Engineer: The target is a hydroxypyruvate isomerase family protein from Gammaproteobacteria: MPKRLKSVELDEDTAWQTLVANIGWAAEKLADEGITLCLEAINARVDMPRFFLDTSGKVIALIEEIEADNLRLQYDIYHMQIMHGDLVRSMECLLPWIGYIQFTDNPGRHEPGTGEINFSNVFSAIDKMDYDGWVSAEYLPSGATAESLYWLPAQN

The starting binder is a nanobody: EVQLVESGGGLVQPGGSLRLSCTASGMIRGLLSMGWYRQAPGNQRELAATINKRDRTKYADSVKGRFTISRDKNTVYLQMNSLKPEDTAVYYCHLLYIGLDDDFDDYWGQGTQVTVSS

The predicted pose of the binder on its target:
């Protein structure tokens, strides 16, 4: 009678040690050039099934294990909405590690206003944080580019 | 397993000072913030002070200007100056951390009695 092998669980230990080694190596090389490496968790439920690094908590654990000074979290609102939600509290609590905030709406990964995320409240909350990094949209517009920019906050 | 060691409480006269400390040991991966909550008899537990990993602090209005929170690695300190009878409470060390599933978890110390009495 063959034993049931939980290869995913065994692969997780191997995947962890591989990530530590590879990211540690990359961080060291980039540090020689004064470059910060941002690590992004990508949802394993919709876009990258079986992707190991799929939560911010795993990224935090990697950063703390590697101990490189030039590692930061890239917080992608789209991915984290799929994996967990609790977006505003998460960004507030994770602020010390966040080097980059990225966003698109869910579902569909289109511009704000096309999905379920209340970006008016989310952007207001980010503005009230002591976050001094970049916030960037990366999406394919669903229509004319000018129409897809209605969510941009007024500058100056 | 995370363990908390608290110290620094006691009896002090009004206007006096005390310094609380709390050290977290064991596996503390994902620690986000540390702090102190307090509970007087018959009251709900309330925030006194917190500090996050970027050294941003938050204080209850009732202690602002008198209490100073600081940290060194996995140890958090609460310097309590100009103590008043109203500060009498059990003070609980509090840790917030994030798990690998993105759930937030709390750890609480056993509590340290602070008594301000003439």

How does it sit?

Analyst: The structures and outcomes here are all computed, with none measured by experiment. Numbering is sequential along each chain. CDR1 lies against target A61, E64, E65, L94 and W97. CDR2 covers target P96, while its K53 and R56 form salt bridges with target E64 and D130. In CDR3, I98 rests on target G57 and L94, F104 lies along target R89, S90 and C93, and D102 hydrogen-bonds to the backbone of target S56 and G57.

Engineer: What does L31P/L100H/D103L do?

Analyst: Binder L31 grazes target E64 and W97, L100 meets target K58 and bonds through its backbone to T55, and D103 hydrogen-bonds to target H84. The mutant is predicted to bind far more weakly. The nanobody shifts, and although L103 contacts target T55 and H84, neither P31 nor H100 finds a lasting partner. Proline may distort CDR1, but the swaps' effects can't be separated.

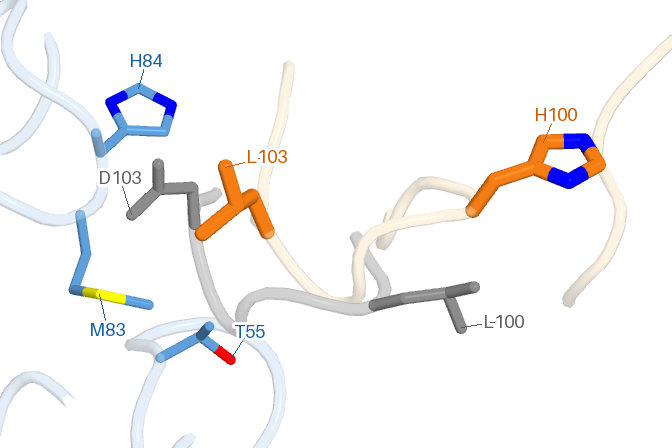
D103L and L100H near target T55, M83 and H84, with the old binder overlaid on the new pose, old side chains gray, new ones orange and target residues blue. These views use one predicted model apiece and draw its polar contacts as dashes; the text goes by what most predictions agree on, which may be fewer bonds.

Engineer: And R29W/L31I?

Analyst: Binder R29 touches target A61 and pairs with E65, while L31 is at the fringe. The modelled interaction gets stronger, and this becomes the baseline. W29 spreads over target G57, I60 and A61, I31 only brushes target W97, and binder R54 gains a hydrogen bond to the target P96 backbone. Covering this nonpolar patch with a broad ring plausibly outweighs the salt bridge, though either swap could contribute.

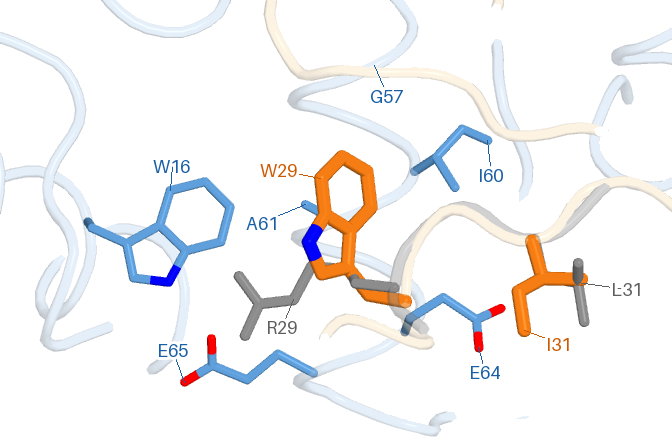
R29W and L31I beside target G57, I60, A61, E64 and E65.

Engineer: How about L32S/D103S on that baseline?

Analyst: Binder L32 leans on target W97, and D103 bonds to target H84. The pair is predicted to be tolerated, with no gain, so the baseline stays. S32 keeps the W97 contact and hydrogen-bonds to the target C93 backbone, while S103 lets go of H84. One bond may offset the other.

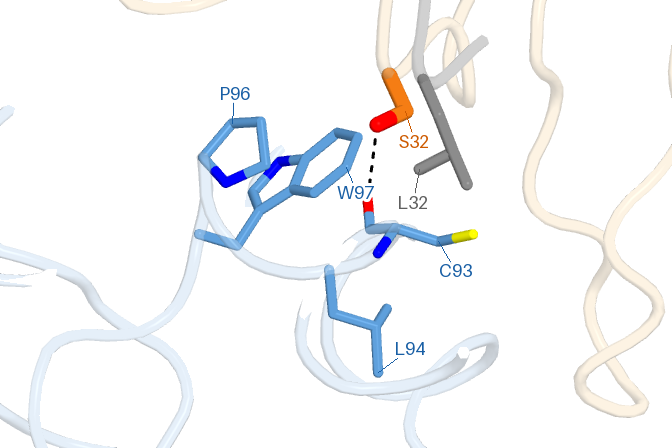
L32S with target C93, L94, P96 and W97.

Engineer: What happens with W29L/R54F/F104L?

Analyst: Binder W29 covers target G57, I60 and A61. R54 holds target P96 but sits near the like-charged target R72, and F104 spans target R89, S90 and C93. By the model, this mutant is about as likely to bind, and it isn't kept. L29 meets target A61 and E64, F54 meets target R72, P96 and W97, and L104 loses S90. The new packing may compensate for the loss of the binder's K53 and R56 salt bridges.

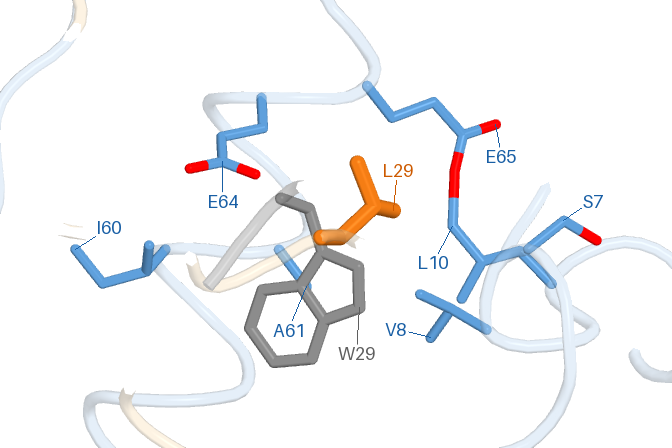
W29L near target I60, A61, E64 and E65.

Engineer: And I28T/L32S/F104L?

Analyst: Binder I28 has no stable contact, L32 touches target W97, and F104 spans target R89, S90 and C93. The combination is predicted to be severely damaging. The binder moves, T28 and S32 sit unengaged, and L104 retains only R89. Bonds to target D130 and H84 also go. Shrinking three hydrophobic side chains together may leave the loops poorly supported.

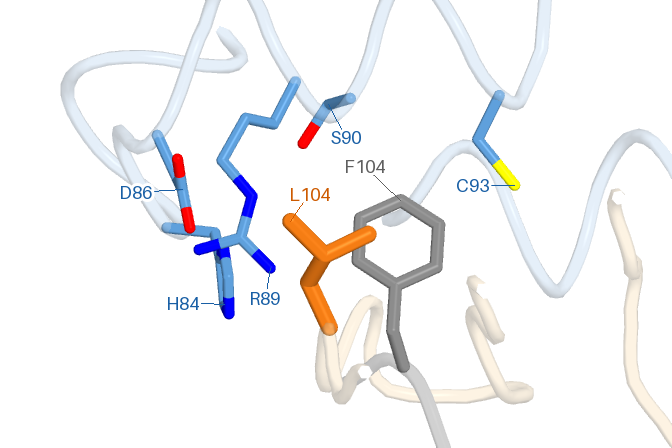
F104L with target H84, D86, R89, S90 and C93.

Engineer: What about D102L alone?

Analyst: Binder D102 nestles among target T55, S56 and H84, bonding to the S56 and G57 backbone and, through its own backbone, to H84. The modelled interaction gets much weaker. Leucine still touches S56 and holds H84, but the bonds to the target backbone vanish, as does binder D103's bond to H84. Backbone amides at the start of a helix often need an acceptor, and leucine's lack of one probably explains the cost.

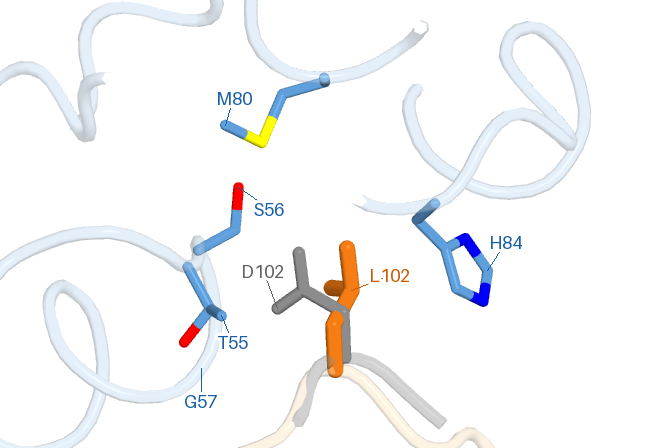
D102L among target T55, S56, G57, M80 and H84.

Engineer: How does R56H/I98Q/L100I fare?

Analyst: Binder R56 grips target D130, I98 rests on target G57 and L94, and L100 engages target T55 and K58. This mutant is predicted to bind more weakly. H56 trades D130 for target P96, while Q98 and I100 keep the old contacts and I100 adds target L5. Binder K53 also loses its salt bridge. The missing charge pairs, or a polar glutamine against L94, could be responsible.

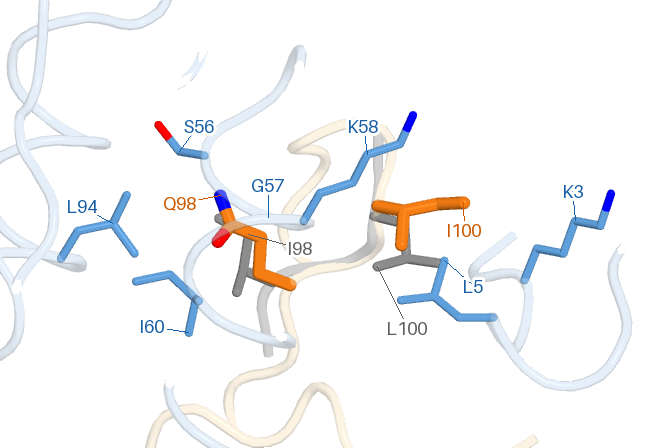
L100I and I98Q near target L5, G57, K58, I60 and L94.

Engineer: And N52Y?

Analyst: Binder N52 sits against target P96. The mutant is less likely to bind, by the model. Tyrosine still touches P96, but binder R54 moves toward target L71 and R72, and R56 loses its salt bridge to target D130. The bulky ring seems to displace its CDR2 neighbours.

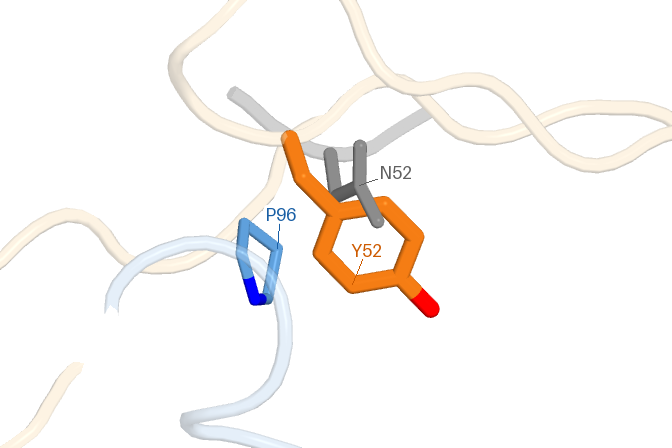
N52Y beside target P96.

Engineer: What comes of L32M/G99H/D102S?

Analyst: Binder L32 touches target W97, G99 skims target G57, and D102 bonds to the target S56 and G57 backbone. Predicted binding is essentially unchanged, so the baseline stands. M32 reaches target C93, L94 and W97, H99 remains marginal, and S102 keeps both of those bonds. That suggests a small hydrogen-bonding group matters more at 102 than the charge does.

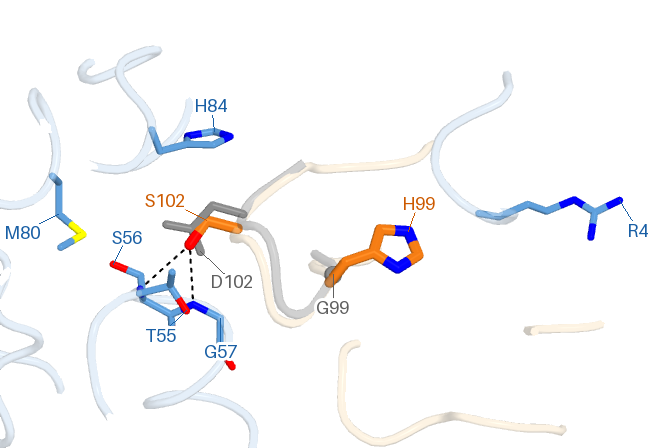
D102S and G99H near target T55, S56, G57 and H84.

Engineer: What about Y97K?

Analyst: Binder Y97 makes no lasting contact with the target. The swap is predicted to be advantageous and joins the baseline. Lysine makes none either. Elsewhere, the binder G30 backbone gains a bond to target E64, while binder N52 and L96 lose contact with target P96 and C93. These contacts don't clearly explain the gain.

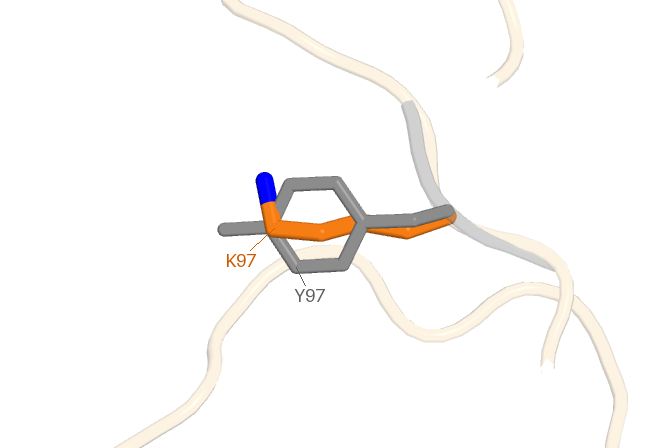
Y97K, with no target residue near enough to draw.

Engineer: And L32F/R54Y/I98N from there?

Analyst: Binder L32 now touches target C93 and W97, R54 holds target P96, and I98 meets target S56, G57 and L94. By the model, the mutant is far less likely to bind. It can't be placed reliably, so its contacts are unknown. Crowding at 32 or lost hydrophobicity at 98 are only possibilities.

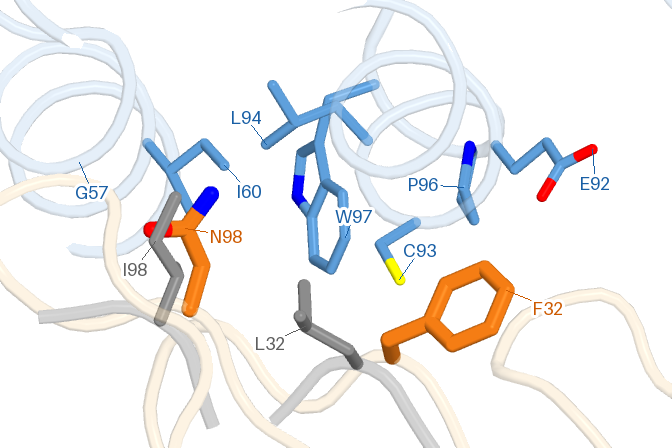
L32F and I98N with target G57, I60, C93, L94 and W97.

Engineer: What does L32S/D103S/F104L do?

Analyst: Binder L32 lies on target C93 and W97, D103 bonds to target H84, and F104 covers target R89, S90 and C93. This mutant is predicted to bind more tightly and becomes the baseline. S32 adds a bond to the C93 backbone, S103 just brushes H84, and L104 keeps phenylalanine's partners. Binder N52 and L96 regain their contacts, perhaps because smaller side chains let the loops settle. Each swap appears in earlier mutants that bring no gain, so context seems to matter.

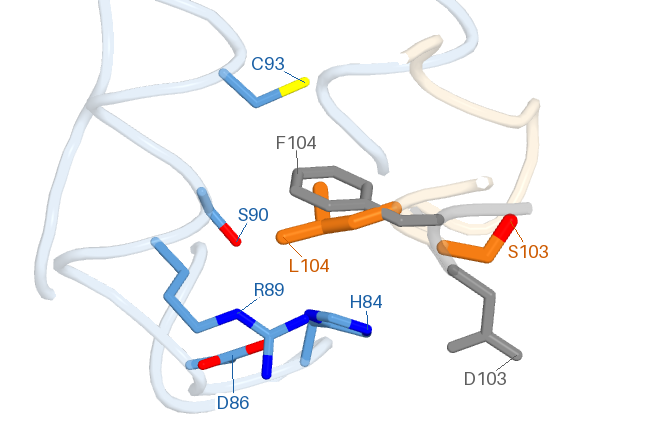
F104L and D103S near target H84, D86, R89, S90 and C93.

Engineer: How about G99Y/D102Q?

Analyst: Binder G99 skims target G57, and D102 still bonds to target S56, G57 and H84. The modelled interaction gets far weaker. Y99 hardly engages the target, while Q102 bonds to S56 but no longer to G57 or H84. Glutamine may be too long for this niche, though tyrosine could also strain the loop.

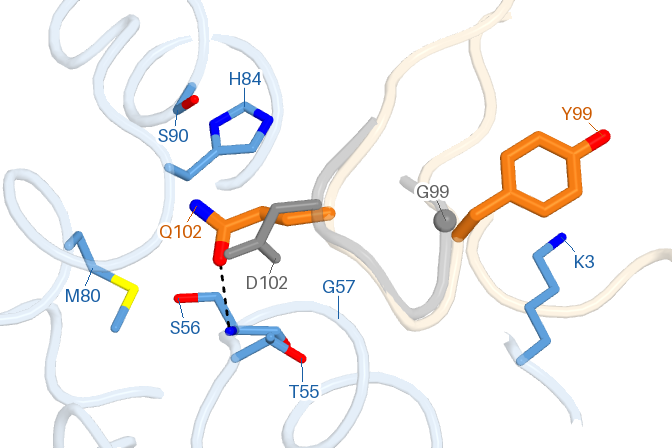
D102Q and G99Y with target K3, T55, S56, G57 and H84.

Engineer: And R56K/I98Q/L104Y?

Analyst: Binder R56 pairs with target D130, I98 sits on target I60 and L94, and L104 lines target R89, S90 and C93. These swaps are predicted to be highly damaging together. K56 scarcely reaches D130, and Q98 leaves I60 to lie against target G57, C93 and L94. Y104 adds a hydrogen bond to target D86, which apparently can't offset the lost salt bridge or the polar group at 98.

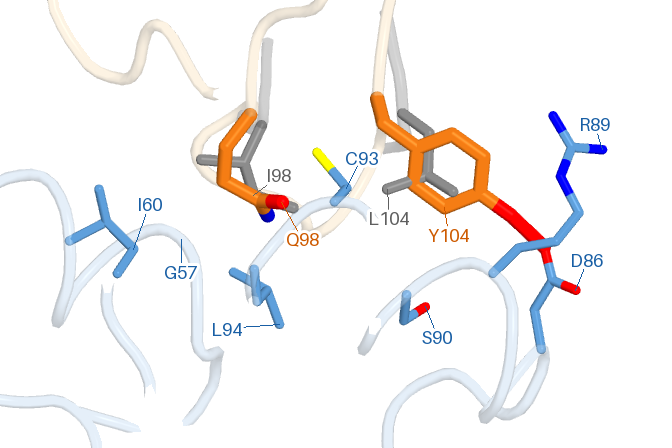
L104Y and I98Q near target I60, D86, R89, C93 and L94.

Engineer: What about L100I alone?

Analyst: Binder L100 rests on target K58, with its backbone bonded to target T55. The swap is predicted to be neutral and isn't carried forward. Isoleucine preserves both contacts, as might be expected of a similar aliphatic side chain.

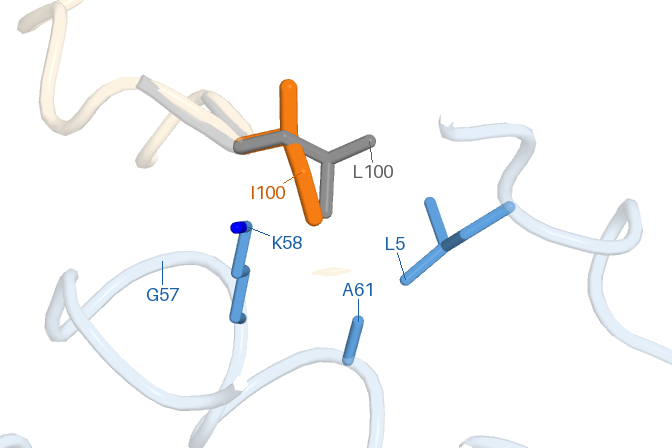
L100I beside target L5, G57, K58 and A61.

Engineer: And S32L/N52D?

Analyst: Binder S32 bonds to the target C93 backbone and touches W97, while N52 meets target P96. The mutant is predicted to bind more weakly. L32 retains only W97, D52 stays on P96, and binder R56 leaves target D130 for E92 and L95. The missing serine bond could matter, as could a new negative charge diverting R56.

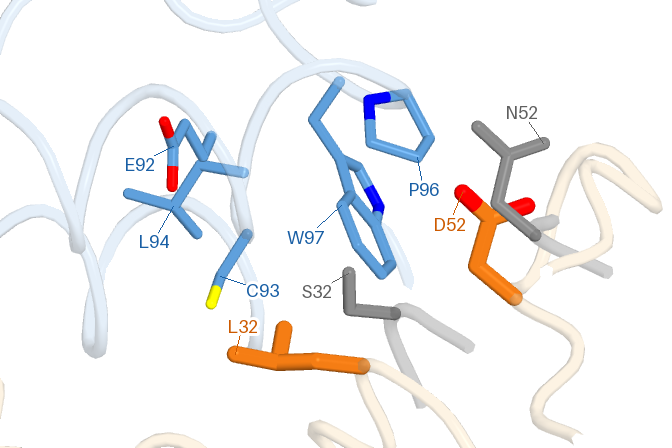
S32L and N52D with target E92, C93, L94, P96 and W97.

Engineer: Which design comes out best overall?

Analyst: The one carrying R29W/L31I/L32S/Y97K/D103S/F104L: EVQLVESGGGLVQPGGSLRLSCTASGMIWGISSMGWYRQAPGNQRELAATINKRDRTKYADSVKGRFTISRDKNTVYLQMNSLKPEDTAVYYCHLLKIGLDDSLDDYWGQGTQVTVSS

It is predicted to bind far more tightly than the start, with a confidently modelled interface.

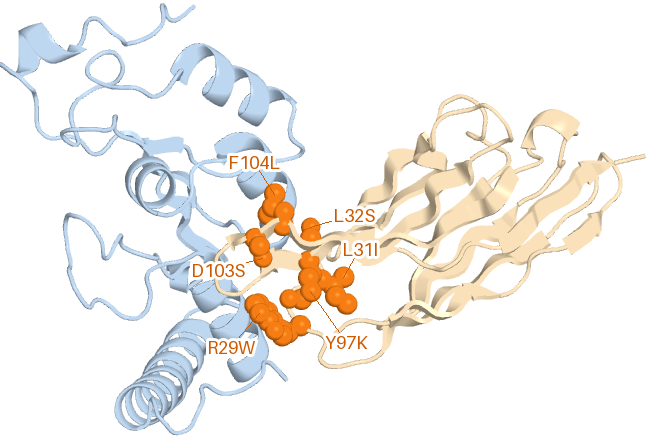
The final complex, with the target pale blue, the binder pale orange and side chains that differ from the start as orange spheres.

Engineer: So what does this target want from a binder?

Analyst: The predictions favor a short hydrogen-bond acceptor at binder 102, aspartate or possibly serine, facing the target S56 and G57 backbone. They favor hydrophobic cover from W29 over target I60 and A61, I98 against target L94, leucine or isoleucine at 100 on target K58, and leucine or phenylalanine at 104 along target R89 and C93. In CDR2, they favor a compact, neutral N52 on target P96 and R56 paired with target D130, although one mutant tolerates losing that pair. Serine at 32 fits when it reaches the target C93 backbone, and binder K97 helps without direct contact.

The clearest things to avoid are leucine at 102 and tyrosine at 52, each predicted to be damaging alone. Glutamine at 102, polar residues at 98 and replacements for R56 also look unfavorable, though that evidence comes only from combined swaps.